# Minibinder mutations against a periplasmic heavy metal sensor

One arginine in the periplasmic heavy metal sensor of Accumulibacter sp. shows both sides of its chemistry, lying against an isoleucine of the starting binder while pairing with a glutamate. The surrounding site mixes further arginines with methionines and leucines, and the binder is a helical protein of 72 residues.

Target sequence: MNWKISPRHALFALLLSFGASGPLLAAPPDCCPPGGALEHRAGHVLRELSRLHDELKLNPQQEALWQEASRFSREGMDAMRTQMRGQRAAALSMLSQPNADLRAIVTQMDEAREAGRKQREANRERWLQVYDSLDVAQKEKARLFVKSRIEKMDGGGRFDRPRR

Starting binder: SGGSALDAIEEREDAFYDFIFLSQIIAALAKKQGKSKAEIREILNELVEDYAGANLDPEDVEAEINYVVNED

Computed backbone of the complex, before any changes:
Amino acid sequence: MNWKISPRHALFALLLSFGASGPLLAAPPDCCPPGGALEHRAGHVLRELSRLHDELKLNPQQEALWQEASRFSREGMDAMRTQMRGQRAAALSMLSQPNADLRAIVTQMDEAREAGRKQREANRERWLQVYDSLDVAQKEKARLFVKSRIEKMDGGGRFDRPRR
Amino acid sequence: SGGSALDAIEEREDAFYDFIFLSQIIAALAKKQGKSKAEIREILNELVEDYAGANLDPEDVEAEINYVVNED
Repeated sequence: MNWKISPRHALFALLLSFGASGPLLAAPPDCCPPGGALEHRAGHVLRELSRLHDELKLNPQQEALWQEASRFSREGMDAMRTQMRGQRAAALSMLSQPNADLRAIVTQMDEAREAGRKQREANRERWLQVYDSLDVAQKEKARLFVKSRIEKMDGGGRFDRPRR
Repeated sequence: SGGSALDAIEEREDAFYDFIFLSQIIAALAKKQGKSKAEIREILNELVEDYAGANLDPEDVEAEINYVVNED
């Protein structure tokens, strides 16, 4: 009833049921890229940003700001991956103890979420500095780019998706 | 309306990081229990169903599942 309102209810249910063996099902083939979701997302974002960069025709001062924001974003993603690996290792260490502390696992999950929020906030500030440096015509292109991305998130192939 | 759009993006990103964290923990625990890759994928497919309302990008989700299933 209320267990599908929060992803954390899914965590508790799955962790508590791990003690029971599941039946074996047919194995799918392993055919997928070596990187996880973060690396997959990063590659896509970088390609889209490269297209916007070409369209904006930046002057040298604007280009310097763009390169700094790009560098900051890439380095922030690398730091985030390292932090998440550390938080995963900590959670697994807690779970190896006889009386695993599920509250501590939820805390690790909350810390990972907060780290992501801080990284996104810092990234937005650097990209807003780029945006502020743009002239009127460039700002319009950047606005249309952002609008298109938001529309893809809200309705890119998923118009009015049925809620189950 | 501007703040509402940012809030929706942040909620989806929160769910994205939650999914990454949970999938990695679940896969690691299942491997310690001797589960096969197929069994781990089936368990993770159930996690995906719990996140159906979060509107995560299916390509990102599949990339993560394949990553954690095949990770040493």

All structures and effects here are computed, with predicted complexes assessed at their interface and nothing measured. Each round mutates the reference, the best design so far.

## 1. Q24→M

Binder Q24, in helix 1, only grazes target R88. The mutation is predicted to stabilize the complex greatly and becomes the reference. M24 lies against target M84, R85 and R88, with a backbone hydrogen bond to R88. The pose shifts, and binder E64 gains a salt bridge to target R81. A flexible, nonpolar side chain probably suits this patch of methionine and arginine stems.

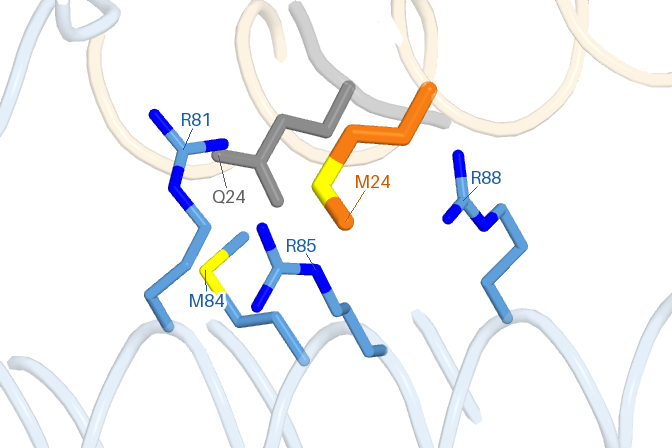
Q24→M beside target R81, M84, R85 and R88, with the old side chain gray, the new one orange and target residues blue. These views use one predicted model apiece and draw its polar contacts as dashes; the discussion ignores those that don't recur across predictions.

## 2. E64→Q

Binder E64, in helix 3, pairs with target R81, touches A37 and hydrogen-bonds to its backbone. The mutant underperforms badly in silico and is dropped. Q64 keeps only the hydrogen bond, and binder Y67 leaves R81 as the pose moves. The amide is similar in size, so losing the charge is the likely cost.

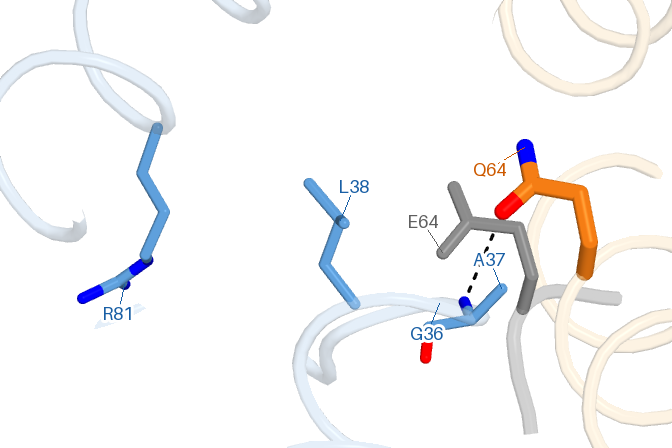
E64→Q with target G36, A37, L38 and R81.

## 3. A5→I/L6→M

Neither binder residue, near the start of helix 1, has a steady target contact in the reference. The pair outperforms it in silico and is carried forward. I5 and M6 make no steady contact either, so the contacts leave this gain unexplained.

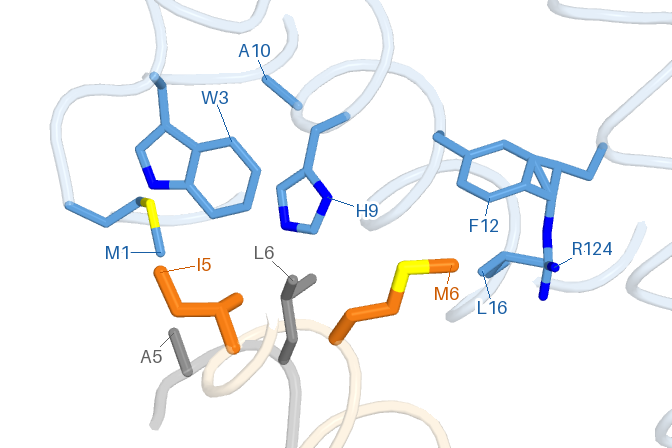
A5→I/L6→M near target H9, F12, L16 and R124.

## 4. D14→Y/I20→W

In binder helix 1, D14 touches target R113 and forms salt bridges with R117 and R120, while I20 rests on A37, L38 and M84. A large destabilization is predicted, and the pair is discarded. No reliable pose emerges. Lost charge pairing or crowding by tryptophan could each be responsible.

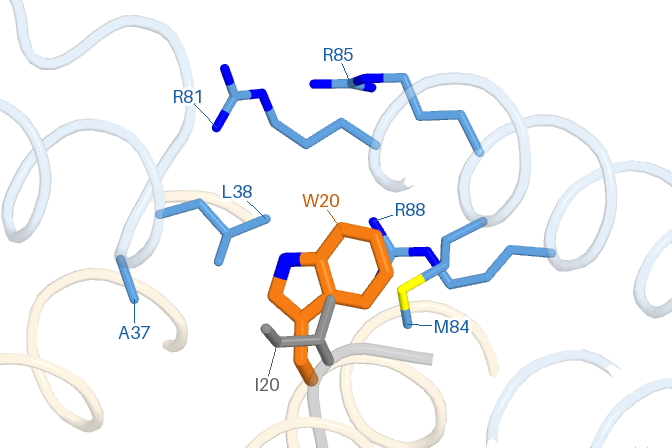
I20→W among target A37, L38, M84 and R88.

## 5. I20→V/E64→Q

Binder I20 spans target A37, L38 and M84, and E64 pairs with R81. This variant strongly underperforms in silico and is not kept. In a shifted pose, the shorter V20 reaches only M84 and Q64 lacks the salt bridge. Since E64→Q is costly alone, the valine's share is unclear.

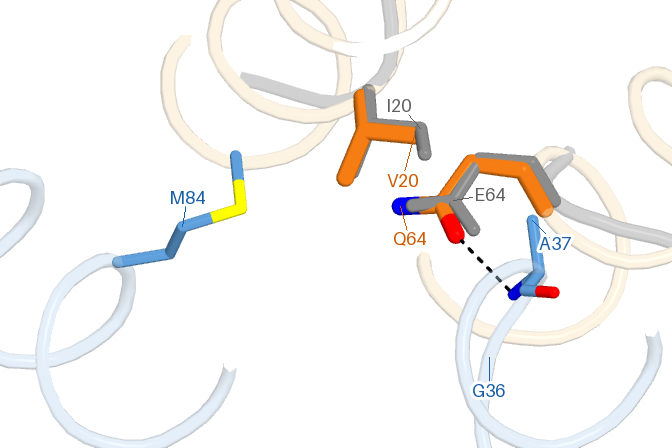
I20→V/E64→Q with target G36, A37 and M84, the old binder overlaid on the new pose.

## 6. D60→E/E64→Q

Binder D60, in helix 3, hydrogen-bonds to target H40 and pairs with R41, while E64 pairs with R81. The mutations are predicted to destabilize the complex heavily, so the reference stands. E60 keeps R41 but loses H40, and binder F21 sheds packing as the pose changes. The missing R81 salt bridge may be explanation enough.

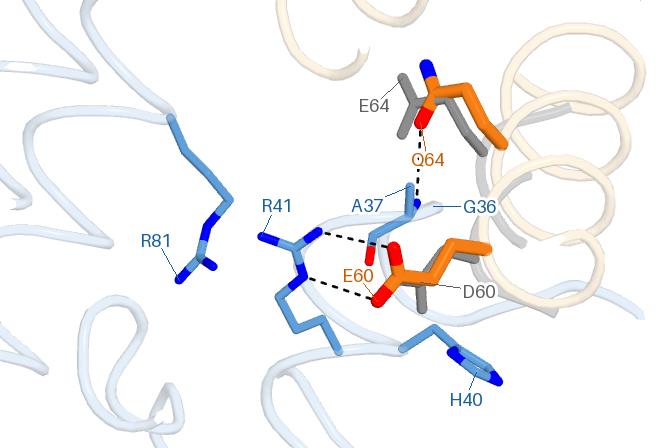
D60→E/E64→Q with target A37, H40, R41 and R81.

## 7. E11→R/M24→P

Binder E11 has no steady partner, whereas M24 covers target R81, M84, R85 and R88. In silico the pair underperforms by a wide margin and is set aside. R11 finds no steady partner either, and P24 touches only R88 in an altered pose. Proline has little reach and disrupts helical hydrogen bonding, making it the likelier cause.

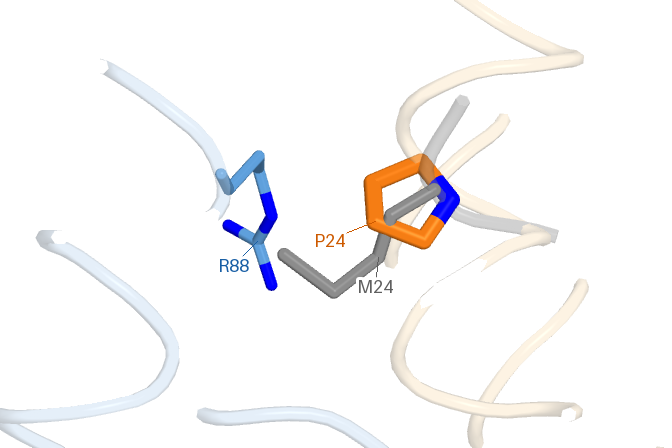
M24→P beside target R88, the old binder overlaid on the new pose.

## 8. F21→V/E64→Q

Binder F21, in helix 1, nestles among target M84, Q87, R88, Q108, M109 and A112, and E64 pairs with R81. Predicted stability is essentially unchanged, and the reference stays. V21 retains only M84 and Q87, and Q64 loses the salt bridge. The pose shifts, bringing binder I25 onto target A91 and A28 onto L92. This repacking may offset the usual cost of E64→Q.

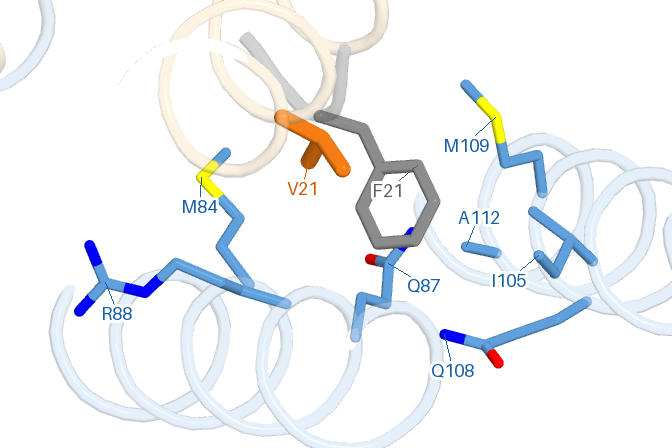
F21→V among target M84, Q87, R88 and M109.

## 9. R12→Y/I25→F

In binder helix 1, R12 brushes target M153 and I25 contacts R88 and I105. The pair is predicted to stabilize the complex and becomes the reference. Y12 only skims target R158, while F25 settles on A91 and L92. Binder E13 gains salt bridges to target R120 and R124, though E10 loses its link to R120. An aromatic ring on a nonpolar patch plausibly helps, but neither mutation is tested alone.

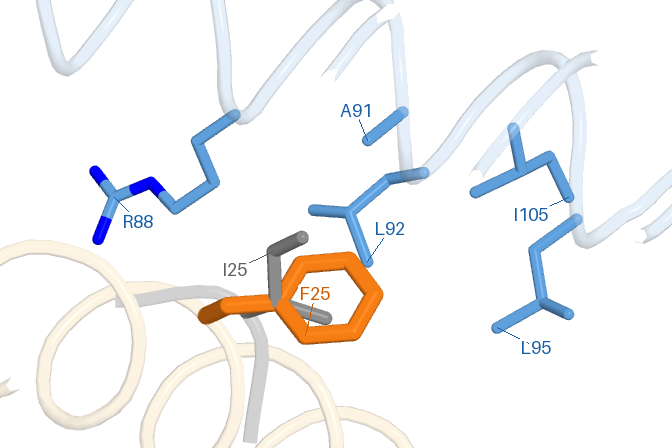
I25→F with target R88, A91, L92, L95 and I105.

## 10. D60→S/E71→Y

Binder D60 now rests on target A37, and E71, in the terminal loop, forms salt bridges with R85 and R88. The variant underperforms severely in silico and is dropped. Its placement is too uncertain to assign contacts. Removing two acids from the binder may be the problem on so basic a surface.

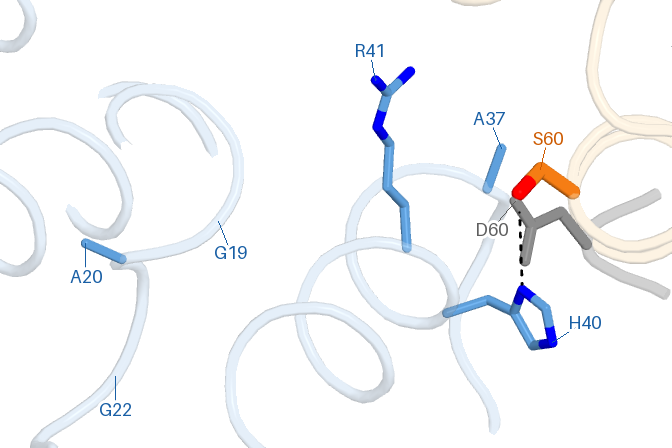
D60→S near target A37, H40 and R41.

## 11. F21→L/D57→L

Binder F21 contacts target Q87, R88 and M109, and the loop residue D57 pairs with target R158. Modelling predicts a much less stable complex, and the reference holds. There is no trustworthy pose to inspect. Because a smaller residue at 21 is tolerated in round 8, losing the D57 charge is a reasonable but unproven suspect.

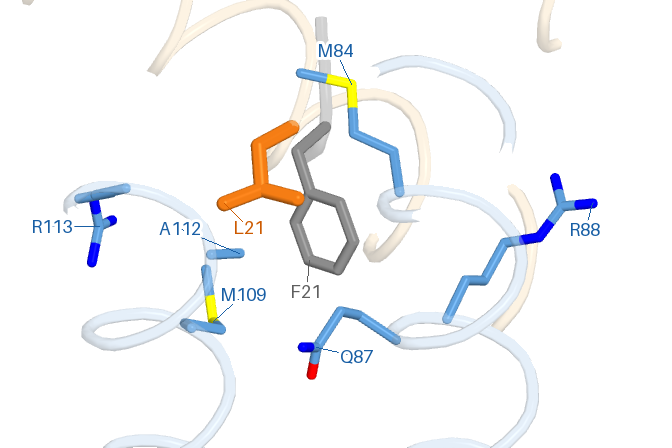
F21→L among target Q87, R88 and M109.

## 12. M6→L/M24→D

Binder M6 now lies against target H9 and F12, and M24 covers R81, M84, R85 and R88. The pair greatly underperforms in silico and is discarded. With the pose shifted, L6 just grazes target R124. D24 forms a salt bridge with R88 but loses the rest of the patch. As with proline, the result suggests that broad packing matters at 24, though the change at 6 may contribute.

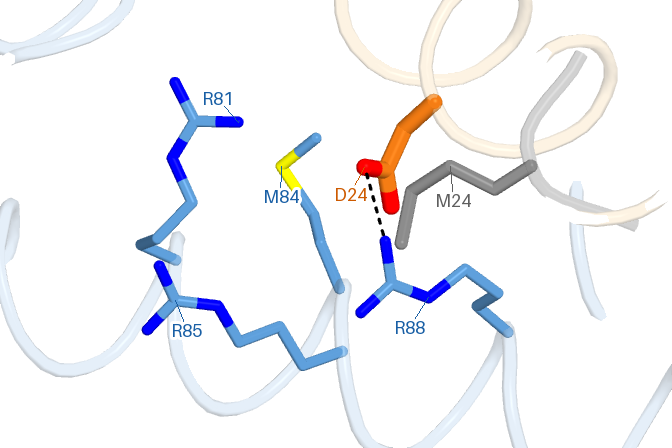
M24→D with target R81, M84, R85 and R88.

## 13. F25→I/E64→Q

Binder F25 sits on target A91 and L92, and E64 pairs with R81. These mutations are predicted to destabilize the complex sharply and are not kept. I25 touches R88 and L92, Q64 lacks the salt bridge, and the pose change costs binder E13 its links to target R120 and R124. With E64→Q present, the phenylalanine's value remains unresolved.

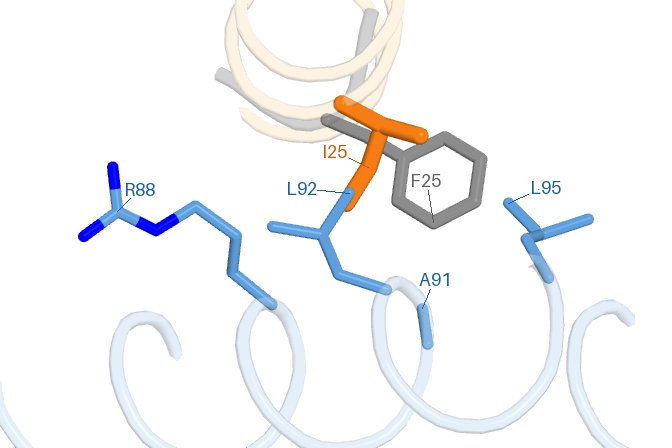
F25→I with target R88, A91, L92 and L95.

## 14. E11→W/D60→N

Binder E11 has no steady contact, and D60 touches target A37. The reference stays, as the mutant underperforms markedly in silico. W11 makes no steady contact, while N60 hydrogen-bonds to target H40 in a shifted pose. The contacts explain little, although losing two negative charges could weaken the predicted attraction to the arginines.

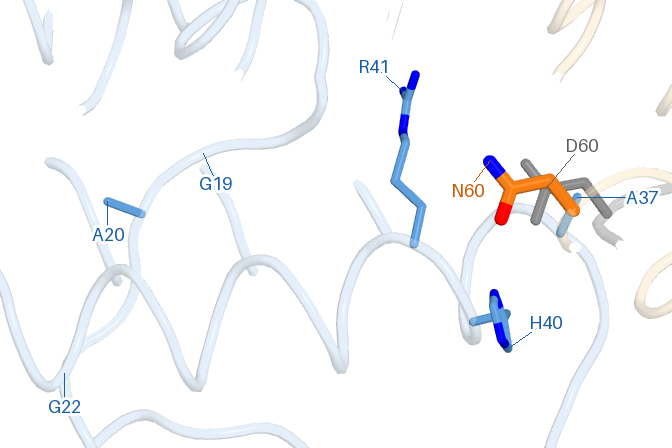
D60→N near target A37, H40 and R41.

## 15. F16→L/E59→K

Binder F16, in helix 1, contacts target A37 and R41, and E59, in helix 3, touches P23. The pair underperforms in silico and is dropped. L16 keeps only R41, and K59 has no steady partner. Reduced packing and the charge reversal may both contribute.

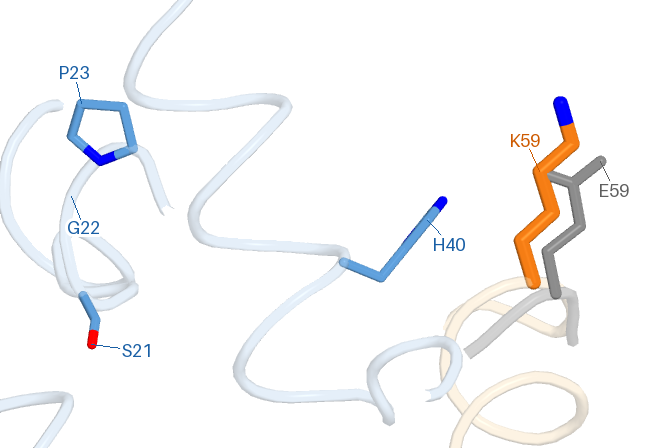
E59→K near target S21, G22, P23 and H40.

## 16. E13→Q/A63→R

Binder E13, in helix 1, forms salt bridges with target R41, R120 and R124, and A63, in helix 3, lies against G36. The mutations are predicted to destabilize the complex greatly and are discarded. No dependable pose results. Glutamine cannot balance the arginine cluster's charge, and a bulky cation may fit poorly against the glycine loop.

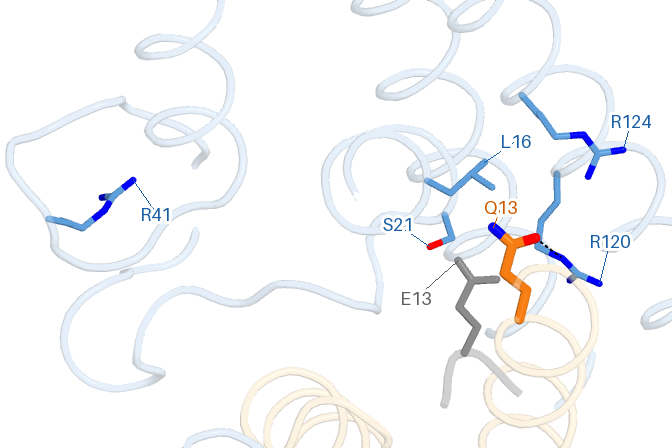
E13→Q with target R41, R120 and R124.

## The resulting design

The best design is the reference from round 9, carrying A5→I/L6→M/R12→Y/Q24→M/I25→F. It far outperforms the starting binder in silico and has a confidently predicted interface.

Final binder: SGGSIMDAIEEYEDAFYDFIFLSMFIAALAKKQGKSKAEIREILNELVEDYAGANLDPEDVEAEINYVVNED

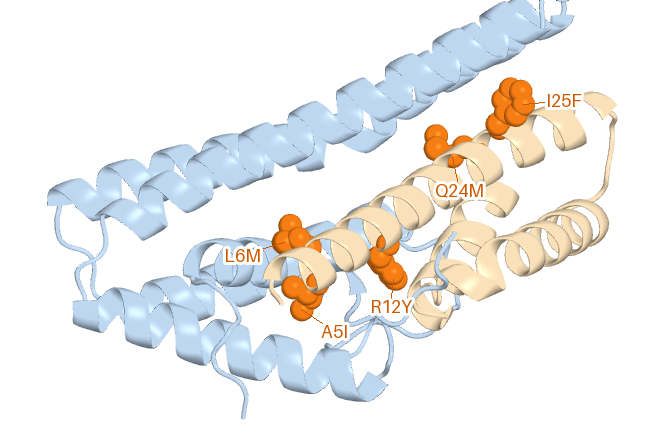
The final complex, with the target pale blue, the binder pale orange and the side chains that differ from the start as orange spheres.

## What the predictions favor

The predictions favor a nonpolar face on binder helix 1. The clearest gain is methionine at 24, lying across target M84 and the neighboring arginine stems. Binder F16, Y17 and I20 cover the region around target A37, L38 and M84, while F21 reaches M109, and F25 and L29 cover A91, L92 and L95. Binder I5 and M6 add packing on target I150, H9 and F12 in the final model.

Around that face, the models favor acids opposite target arginines. Binder E64 with R81 is the best supported, although its loss is offset alongside F21→V. Binder E13 meets R41, R120 and R124, D14 meets R117 and R120, D18 meets R113, D57 meets R158, and E71 meets R85 and R88.

The results argue against neutralizing these acids, placing proline or aspartate at 24, or adding bulk at 20 and 63. Most of those warnings come from paired mutations, so the individual effects remain uncertain.